User: The target is a PRD domain-containing protein from Lactobacillaceae, possibly just one domain of it: MSGMDEPWLTEDVQKVLREAHHQAETADALAYVFKLMRQAEIEPTELQLVILINHVSEMVDRSITGEQLPAVEPEMFAGVSPVALNIAGQLVNHLGNLSDSEKYVVSIHFETALQNS

The starting binder is a nanobody: EVQLVESGGGVVQPGGSLRLSCAASGFTIDHYWLYWYRQAAGIERELIASIIELDYAAYVKSVKGRFTISRDNSENTMYLQMNSLRAEDTGLYYCATQPGRGRGEAGRKHWGQGTLVTVSS

The predicted pose of the binder on its target:
Amino acid sequence: MSGMDEPWLTEDVQKVLREAHHQAETADALAYVFKLMRQAEIEPTELQLVILINHVSEMVDRSITGEQLPAVEPEMFAGVSPVALNIAGQLVNHLGNLSDSEKYVVSIHFETALQNS
Amino acid sequence: EVQLVESGGGVVQPGGSLRLSCAASGFTIDHYWLYWYRQAAGIERELIASIIELDYAAYVKSVKGRFTISRDNSENTMYLQMNSLRAEDTGLYYCATQPGRGRGEAGRKHWGQGTLVTVSS
């Protein structure tokens, strides 16, 4: 079943990558994110994954341009698990040139996927 | 023109409930980060509830379990359901929105004018 080994590589995922403003950088970031999620056994739904990869593509754009997300209040993220925050931190560090807000905001994507049963 | 208009404030006894509404016009709230703030007399305005990515709702400790933030995109309106009200919940309540995606501009919140909530025995 070689064609079914990467369930996260759907037509929707490929479309997002094809339409990314920075295709090579986005492809690298997505490969990194998929590795992190696999290691932590995070299995997003198809919808969660599409939303996440669009968000990651935007993070790549901001990493390159230096544009920053609005500041967030860290205490509003107290409900996000350490696993989700750790993965978010690793992604932010991998991309570079991103504010702390990026870690908190993207952590929600990992947290919602972790809560799948 | 962007506008946010709060309503639903009033006078209520301790233990009572109120539902605040915040109607948006001039933009759609679908992709905005949504907030409720409150301000007691002589104190800085404080964030008490938010909805950001993936409709993740969050609350400060003082209101968690008693207040619920929500939105109805079809009515272009956000809400704050306030239950088990206490005297210390008295204050002006403001809704606010800001773009969460694609801009990254800090400080670009749009504010309502506030609705007064008074909890008195």
């Amino acid at each position: 079943m070689s064609g079914m080994d990467e369930p996260w590589l759907t037509e929707d995922v490929q479309k997002v990558l094809r339409e990314a403003h920075h295709q090579a950088e986005t492809a690298d970031a997505l490969a990194y994110v998929f590795k992190l999620m696999r290691q932590a056994e995070i299995e997003p739904t198809e919808l969660q994954l599409v939303i996440l990869i669009n968000h990651v593509s935007e993070m790549v754009d901001r990493s390159i341009t230096g544009e920053q997300l609005p500041a967030v209040e860290p205490e509003m993220f107290a409900g996000v698990s350490p696993v989700a925050l750790n993965i978010a931190g690793q992604l932010v560090n991998h991309l570079g040139n991103l504010s702390d807000s990026e870690k908190y905001v993207v952590s929600i994507h990992f947290e919602t996927a972790l809560q799948n049963s | 023109e962007v506008q946010l208009v709060e309503s639903g404030g009033g006078v209520v006894q301790p233990g009572g409930s109120l539902r605040l509404s915040c109607a948006a016009s001039g933009f759609t709230i679908d992709h905005y980060w949504l907030y409720w703030y409150r301000q007691a007399a002589g104190i800085e305005r404080e964030l008490i509830a938010s909805i950001i990515e993936l409709d993740y709702a969050a609350y400060v400790k003082s209101v968690k379990g008693r207040f619920t933030i929500s939105r109805d995109n079809s009515e272009n309106t956000m809400y704050l359901q306030m239950n088990s009200l206490r005297a210390e919940d008295t204050g002006l309540y403001y809704c606010a929105t800001q773009p969460g995606r694609g801009r990254g501009e800090a400080g670009r919140k749009h504010w309502g004018q506030g609705t007064l909530v008074t909890v008195s025995s």

Where does it sit?

Advisor: On a patch of helices and adjoining loop. Numbering is sequential along each chain, with no antibody scheme. The binder's CDR2 lies against the helical surface around target I108 and reaches target M76 and F77. Binder W33, in CDR1, spans target P70, V72 and V105, and framework L47 touches target E73 and M76. In CDR3, Q98 meets target P70, and the G104 backbone hydrogen-bonds to target E67.

These structures and all effects on binding are a prediction model's presumably reasonable guesses, not measurements.

User: What does L54H do?

Advisor: Binder L54, in CDR2, nestles among target I51, I108, H109 and T112. The variant is expected to be a weaker binder than the start, our baseline. Histidine keeps those neighbors and adds a hydrogen bond to H109, which probably does not repay putting a polar ring in a largely nonpolar spot.

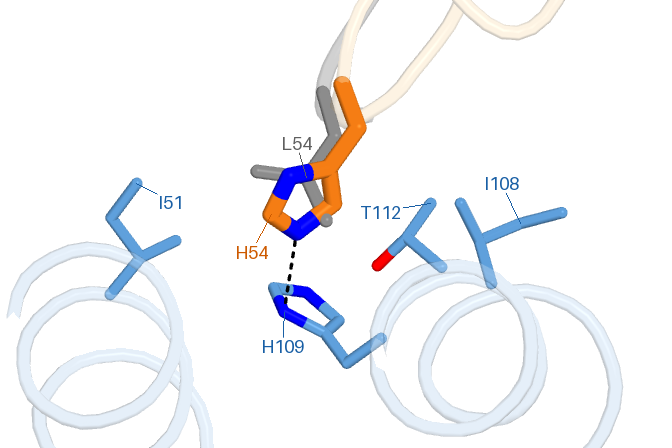
L54H, with the old side chain in gray, the new one in orange, and target I51, I108, H109 and T112 in blue. Only one of the repeated predictions is pictured each time, with dashes for its possible hydrogen bonds; a bond that most other predictions lack is treated as absent in the text.

User: And E53L, next door?

Advisor: Binder E53 rests against target V105 and I108. The variant is inferior by the score. Leucine touches I108 and H109, while binder L54 loses target H109 and binder Q98 loses target P70. The swap seems to disturb the fit beyond its own position.

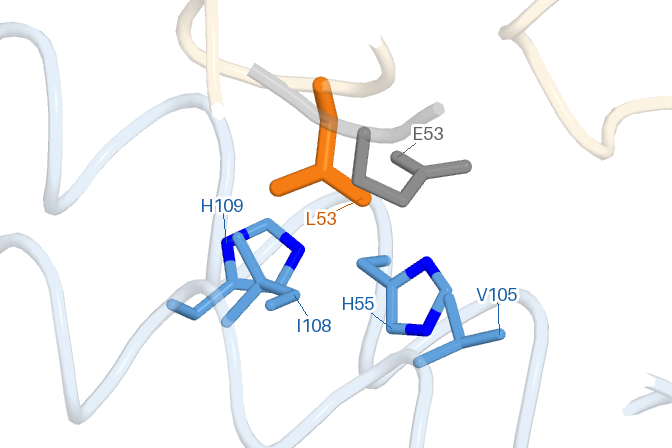
E53L beside target H55, V105, I108 and H109.

User: What about L54Y?

Advisor: This replaces the leucine between target I51 and the I108 helix, and a much weaker binder is expected. No reliable placement emerges, perhaps because tyrosine is too bulky there.

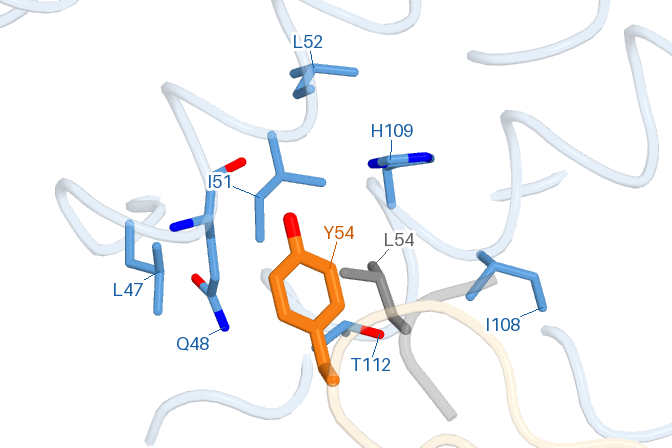
L54Y with target residues including Q48, I51, I108, H109 and T112.

User: How does Y56L fare?

Advisor: Binder Y56, in CDR2, leans on target I108. The variant is far inferior by the score, and its position on the target is uncertain. Hydrophobicity alone may not replace the ring's broad face.

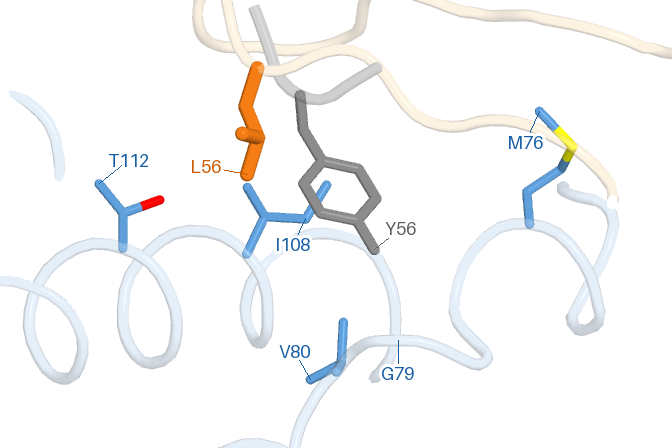
Y56L near target M76, G79, V80, I108 and T112.

User: What happens with A58L/G100P?

Advisor: Binder A58, in CDR2, touches target M76, and G100, in CDR3, grazes target L69. The variant is expected to be a stronger binder and becomes the baseline. L58 reaches target F77 as well as M76, and P100 brushes target L69 and P70. Binder Y56 gains target E111 and T112, while binder E53 loses I108. Leucine may fill spare room and proline may stiffen CDR3, but neither can be credited alone.

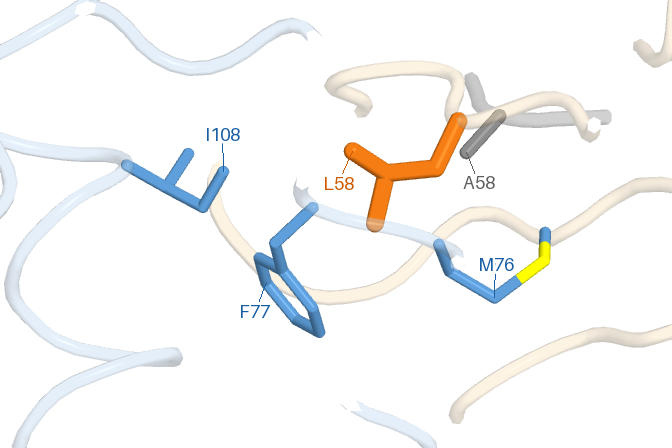
A58L beside target M76, F77 and I108.

User: And L58F?

Advisor: The baseline's L58 lies against target M76 and F77. Phenylalanine is inferior by the score. It touches target E75 and M76 but misses F77. Other binder residues gain contacts with target M76 and H109, but contacts with target P70, E73 and E111 are lost. The ring may push the nanobody into a less favorable seating.

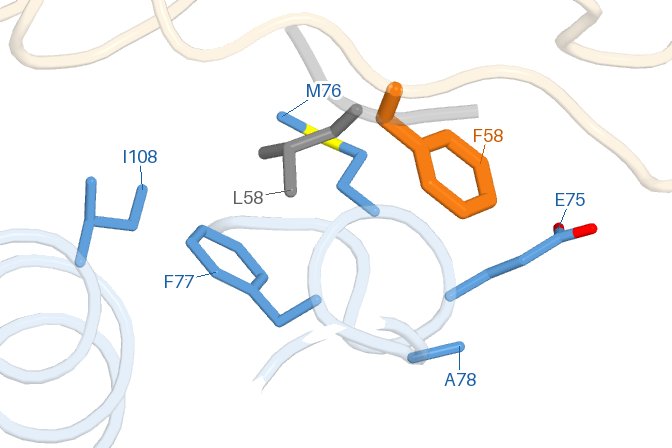
L58F among target E75, M76, F77, A78 and I108.

User: What about the isomer, L58I?

Advisor: It replaces the same leucine on target M76 and F77, and is expected to be a much weaker binder. Isoleucine keeps both and adds target I108, while binder L47 loses target E73 and binder L54 loses I108. Branching near the backbone may fit poorly, though these contacts hardly explain so large a drop.

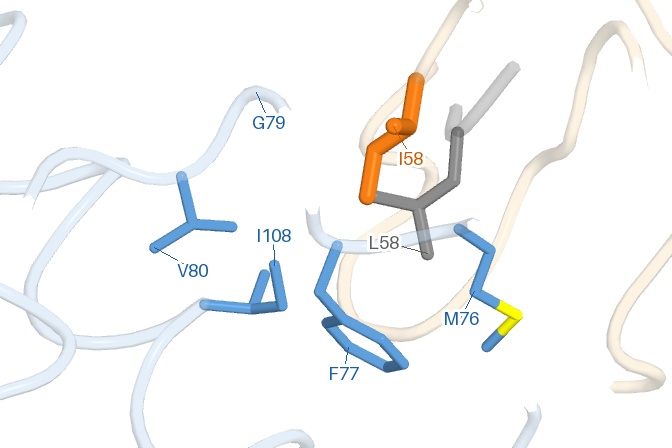
L58I with target M76, F77, G79, V80 and I108.

User: What does W33F/L54Q give?

Advisor: Binder W33 covers target P70, V72 and V105, and L54 sits between target I51 and the I108 helix. The pair is far inferior by the score, with no dependable binding arrangement. A smaller ring, a polar amide in place of leucine, or both could be responsible.

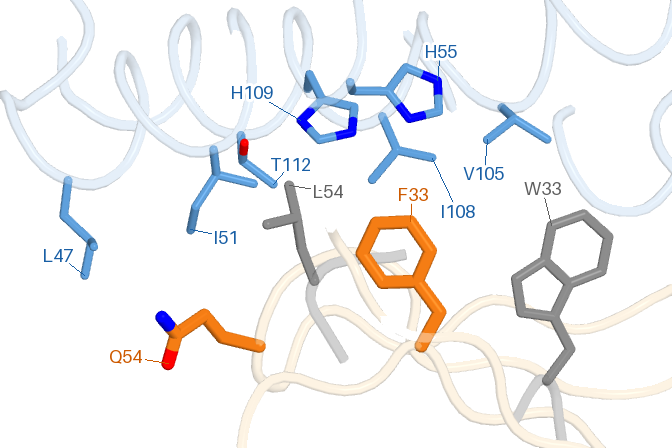
W33F/L54Q with target residues including I51, H55, V105, I108 and H109.

User: And E53L/Q98I?

Advisor: In this baseline, binder E53 touches target V105 and binder Q98 touches target P70. A much weaker binder is expected, and the complex is too uncertain to describe. E53L was unfavorable alone in the starting design, so it may contribute; the role of Q98I is unresolved.

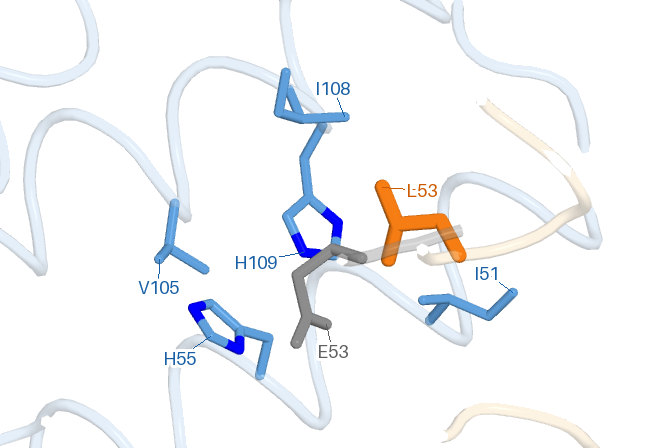
E53L near target I51, H55, V105, I108 and H109.

User: How about W33F/Q98S?

Advisor: Both binder residues meet target P70, and W33 also reaches V72 and V105. The variant is far inferior by the score. Neither replacement holds a consistent contact, suggesting that together the smaller side chains fall short of the target loop.

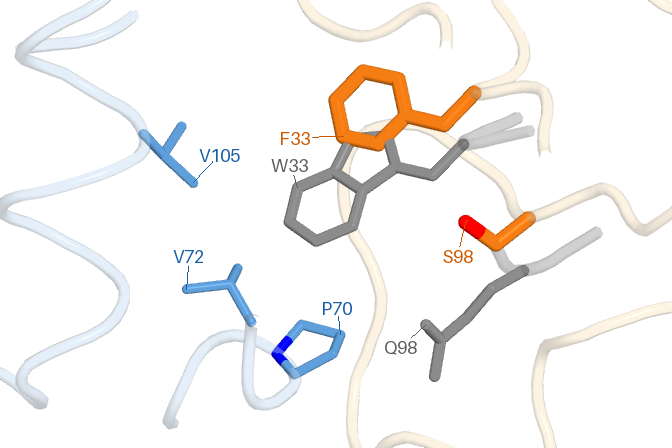
W33F/Q98S beside target P70, V72 and V105.

User: What does S50V/Y56R do?

Advisor: Binder S50, in CDR2, just skims target M76, while Y56 lies along target I108, E111 and T112. This is expected to be a much weaker binder, and it has no convincing docked position. Arginine could in principle pair with E111, but lost aromatic packing may matter more, and valine could also be at fault.

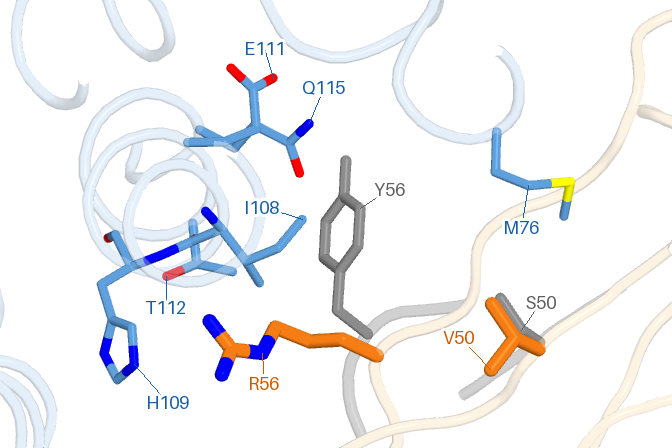
S50V/Y56R laid onto the baseline's pose, with target M76, I108, H109, E111, T112 and Q115.

User: And I29F/L54I?

Advisor: Binder I29, in CDR1, has no lasting target contact, while L54 meets target I51, I108, H109 and T112. The variant is about level by the score, so the baseline stays. F29 also stays off the target. I54 keeps only I108 and H109, binder E53 gains hydrogen bonds to target H55 and H109, and binder Y56 loses target E111. Gains and losses may cancel.

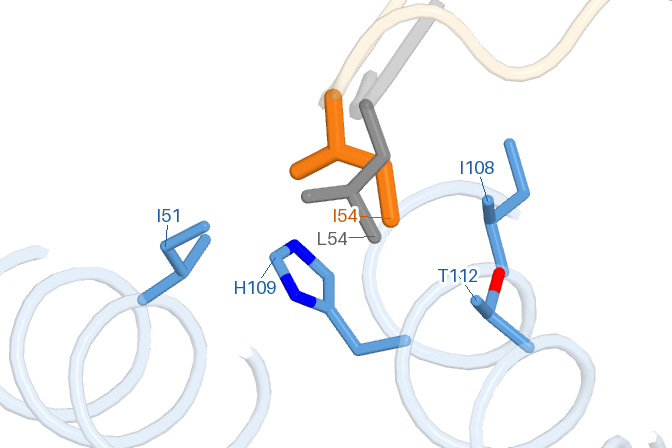
L54I among target I51, I108, H109 and T112.

User: What about P99N?

Advisor: Binder P99, in CDR3, only brushes target P70. The variant is superior by the score and becomes the baseline, on top of A58L/G100P. N99 makes no steady contact itself, but binder P100 now settles on target P70, and binder R103 forms a salt bridge with target E67. Removing proline's backbone constraint may let the loop place its other residues better.

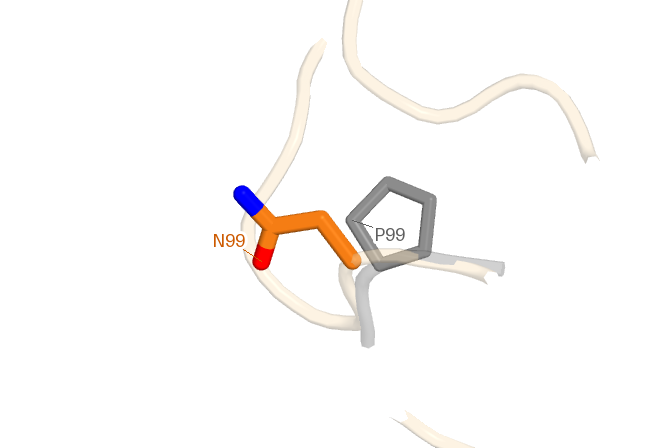
P99N, with no target residue close enough to draw.

User: How does E53Y/L54Y fare?

Advisor: Binder E53 touches target V105, and L54 retains its place between target I51 and the I108 helix. A much weaker binder is expected. Y53 reaches target I51, H55, V105 and H109, and Y54 keeps leucine's neighbors while hydrogen-bonding to target H109 and the Q48 backbone. Yet binder W33 loses target P70 and V72, and binder P100 loses P70. The large rings seem to gain local contacts by prying the binder away from the target loop.

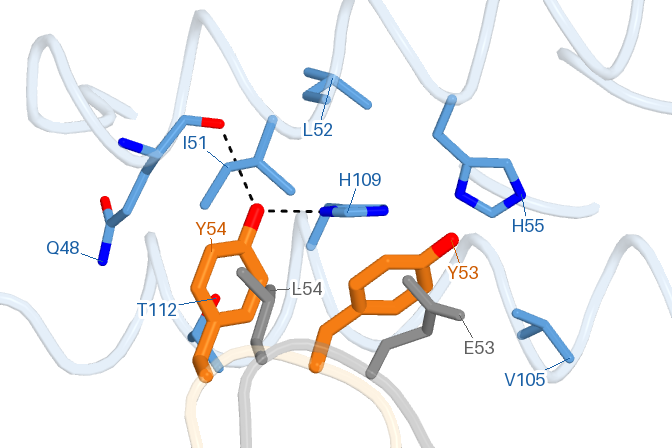
E53Y/L54Y with target Q48, I51, L52, H55, V105, H109 and T112.

User: And L54V?

Advisor: This shortens the side chain touching target I51, I108, H109 and T112. Predicted binding is about unchanged, and the baseline keeps leucine. Valine contacts just I108 and H109, suggesting that reaching I51 and T112 from here is dispensable.

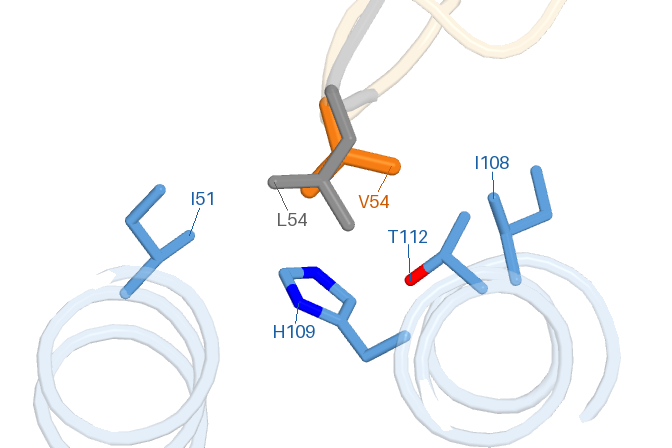
L54V beside target I51, I108, H109 and T112.

User: What does W33M do?

Advisor: Binder W33 bridges target P70, V72 and V105. Methionine is far inferior by the score and leaves the nanobody without a trustworthy placement. A flexible chain probably cannot replace the wide, rigid ring joining the target's loop and helix.

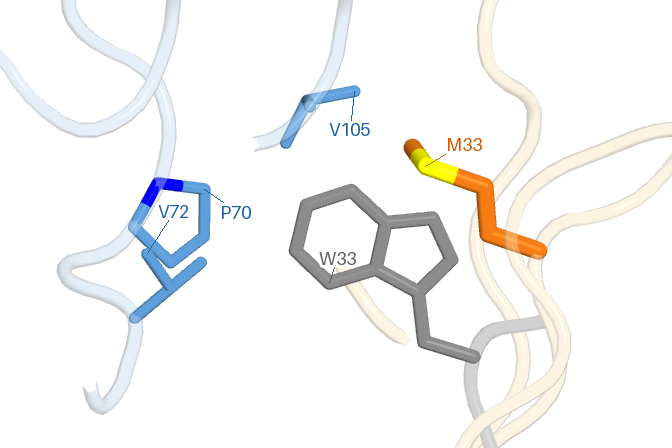
W33M near target P70, V72 and V105.

User: How about Y59S?

Advisor: Binder Y59, in CDR2, makes only glancing contact with target M76. The variant is expected to be a stronger binder and becomes the baseline. Serine likewise just grazes M76. Binder E53 gains packing on target H109 and hydrogen bonds to target H55 and H109, while binder I52 loses target F77. CDR2 may shift a little, but those bonds also appear with I29F/L54I without a net gain, so the cause is unclear.

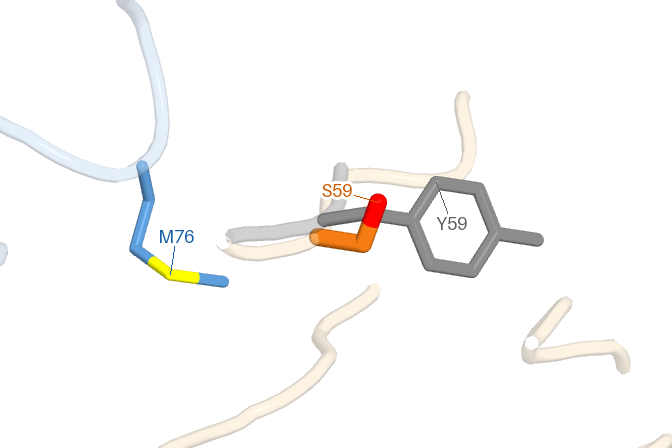
Y59S beside target M76.

User: And L58N/S59I?

Advisor: Binder L58 rests on target M76 and F77, and S59 skims M76. The variant is far inferior by the score. N58 keeps only M76, and I59 has no consistent contact. Binder I52 picks up target M76, F77 and I108, but binder W33 loses target L69 and binder Y56 loses target E111 and T112. A polar amide probably suits this greasy patch poorly, though isoleucine may share the blame.

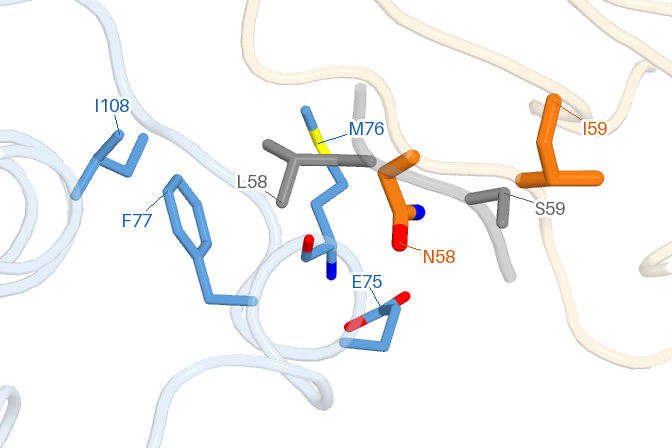
L58N/S59I with target E75, M76, F77 and I108.

User: Which design comes out best overall?

Advisor: The one carrying A58L/Y59S/P99N/G100P. It is expected to be a much stronger binder than the start, and its interface is confidently predicted.

Its sequence is: EVQLVESGGGVVQPGGSLRLSCAASGFTIDHYWLYWYRQAAGIERELIASIIELDYALSVKSVKGRFTISRDNSENTMYLQMNSLRAEDTGLYYCATQNPRGRGEAGRKHWGQGTLVTVSS

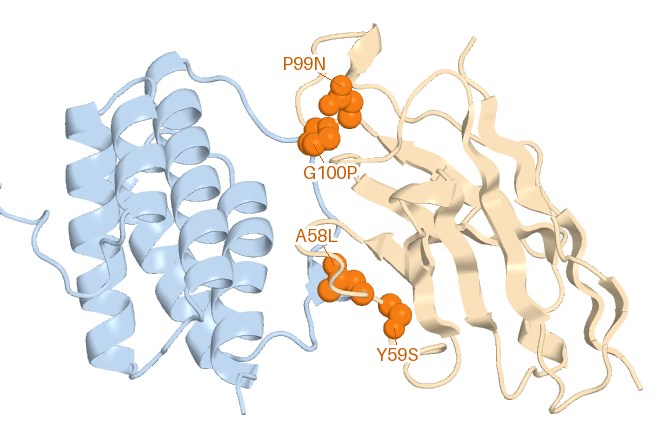
The whole final complex, with the target in pale blue, the binder in pale orange and side chains that differ from the start as orange spheres.

User: What does this target want from a binder?

Advisor: The predictions favor gripping the target's P70 loop and I108 helix together. That means tryptophan at binder 33, across target L69, P70, V72 and V105, and tyrosine at 56, along target I108, E111 and T112. Binder 58 does best as leucine against target M76 and F77. Binder 54 suits a modest aliphatic side chain against target I108 and H109: leucine, valine or probably isoleucine. Glutamate at binder 53 can hydrogen-bond to target H55 and H109.

Around that core, the best model has binder Q98 and P100 on target P70, with salt bridges from binder R101 to target E58 and from binder R103 to target E67. Serine at binder 59 and asparagine at 99 are favored, apparently for indirect reasons.

The predictions disfavor rings at binder 54, phenylalanine or isoleucine at 58, leucine at 53, and replacing the aromatics at 33 and 56. They also argue against adding bulk that gains contacts on the helices at the expense of the target loop.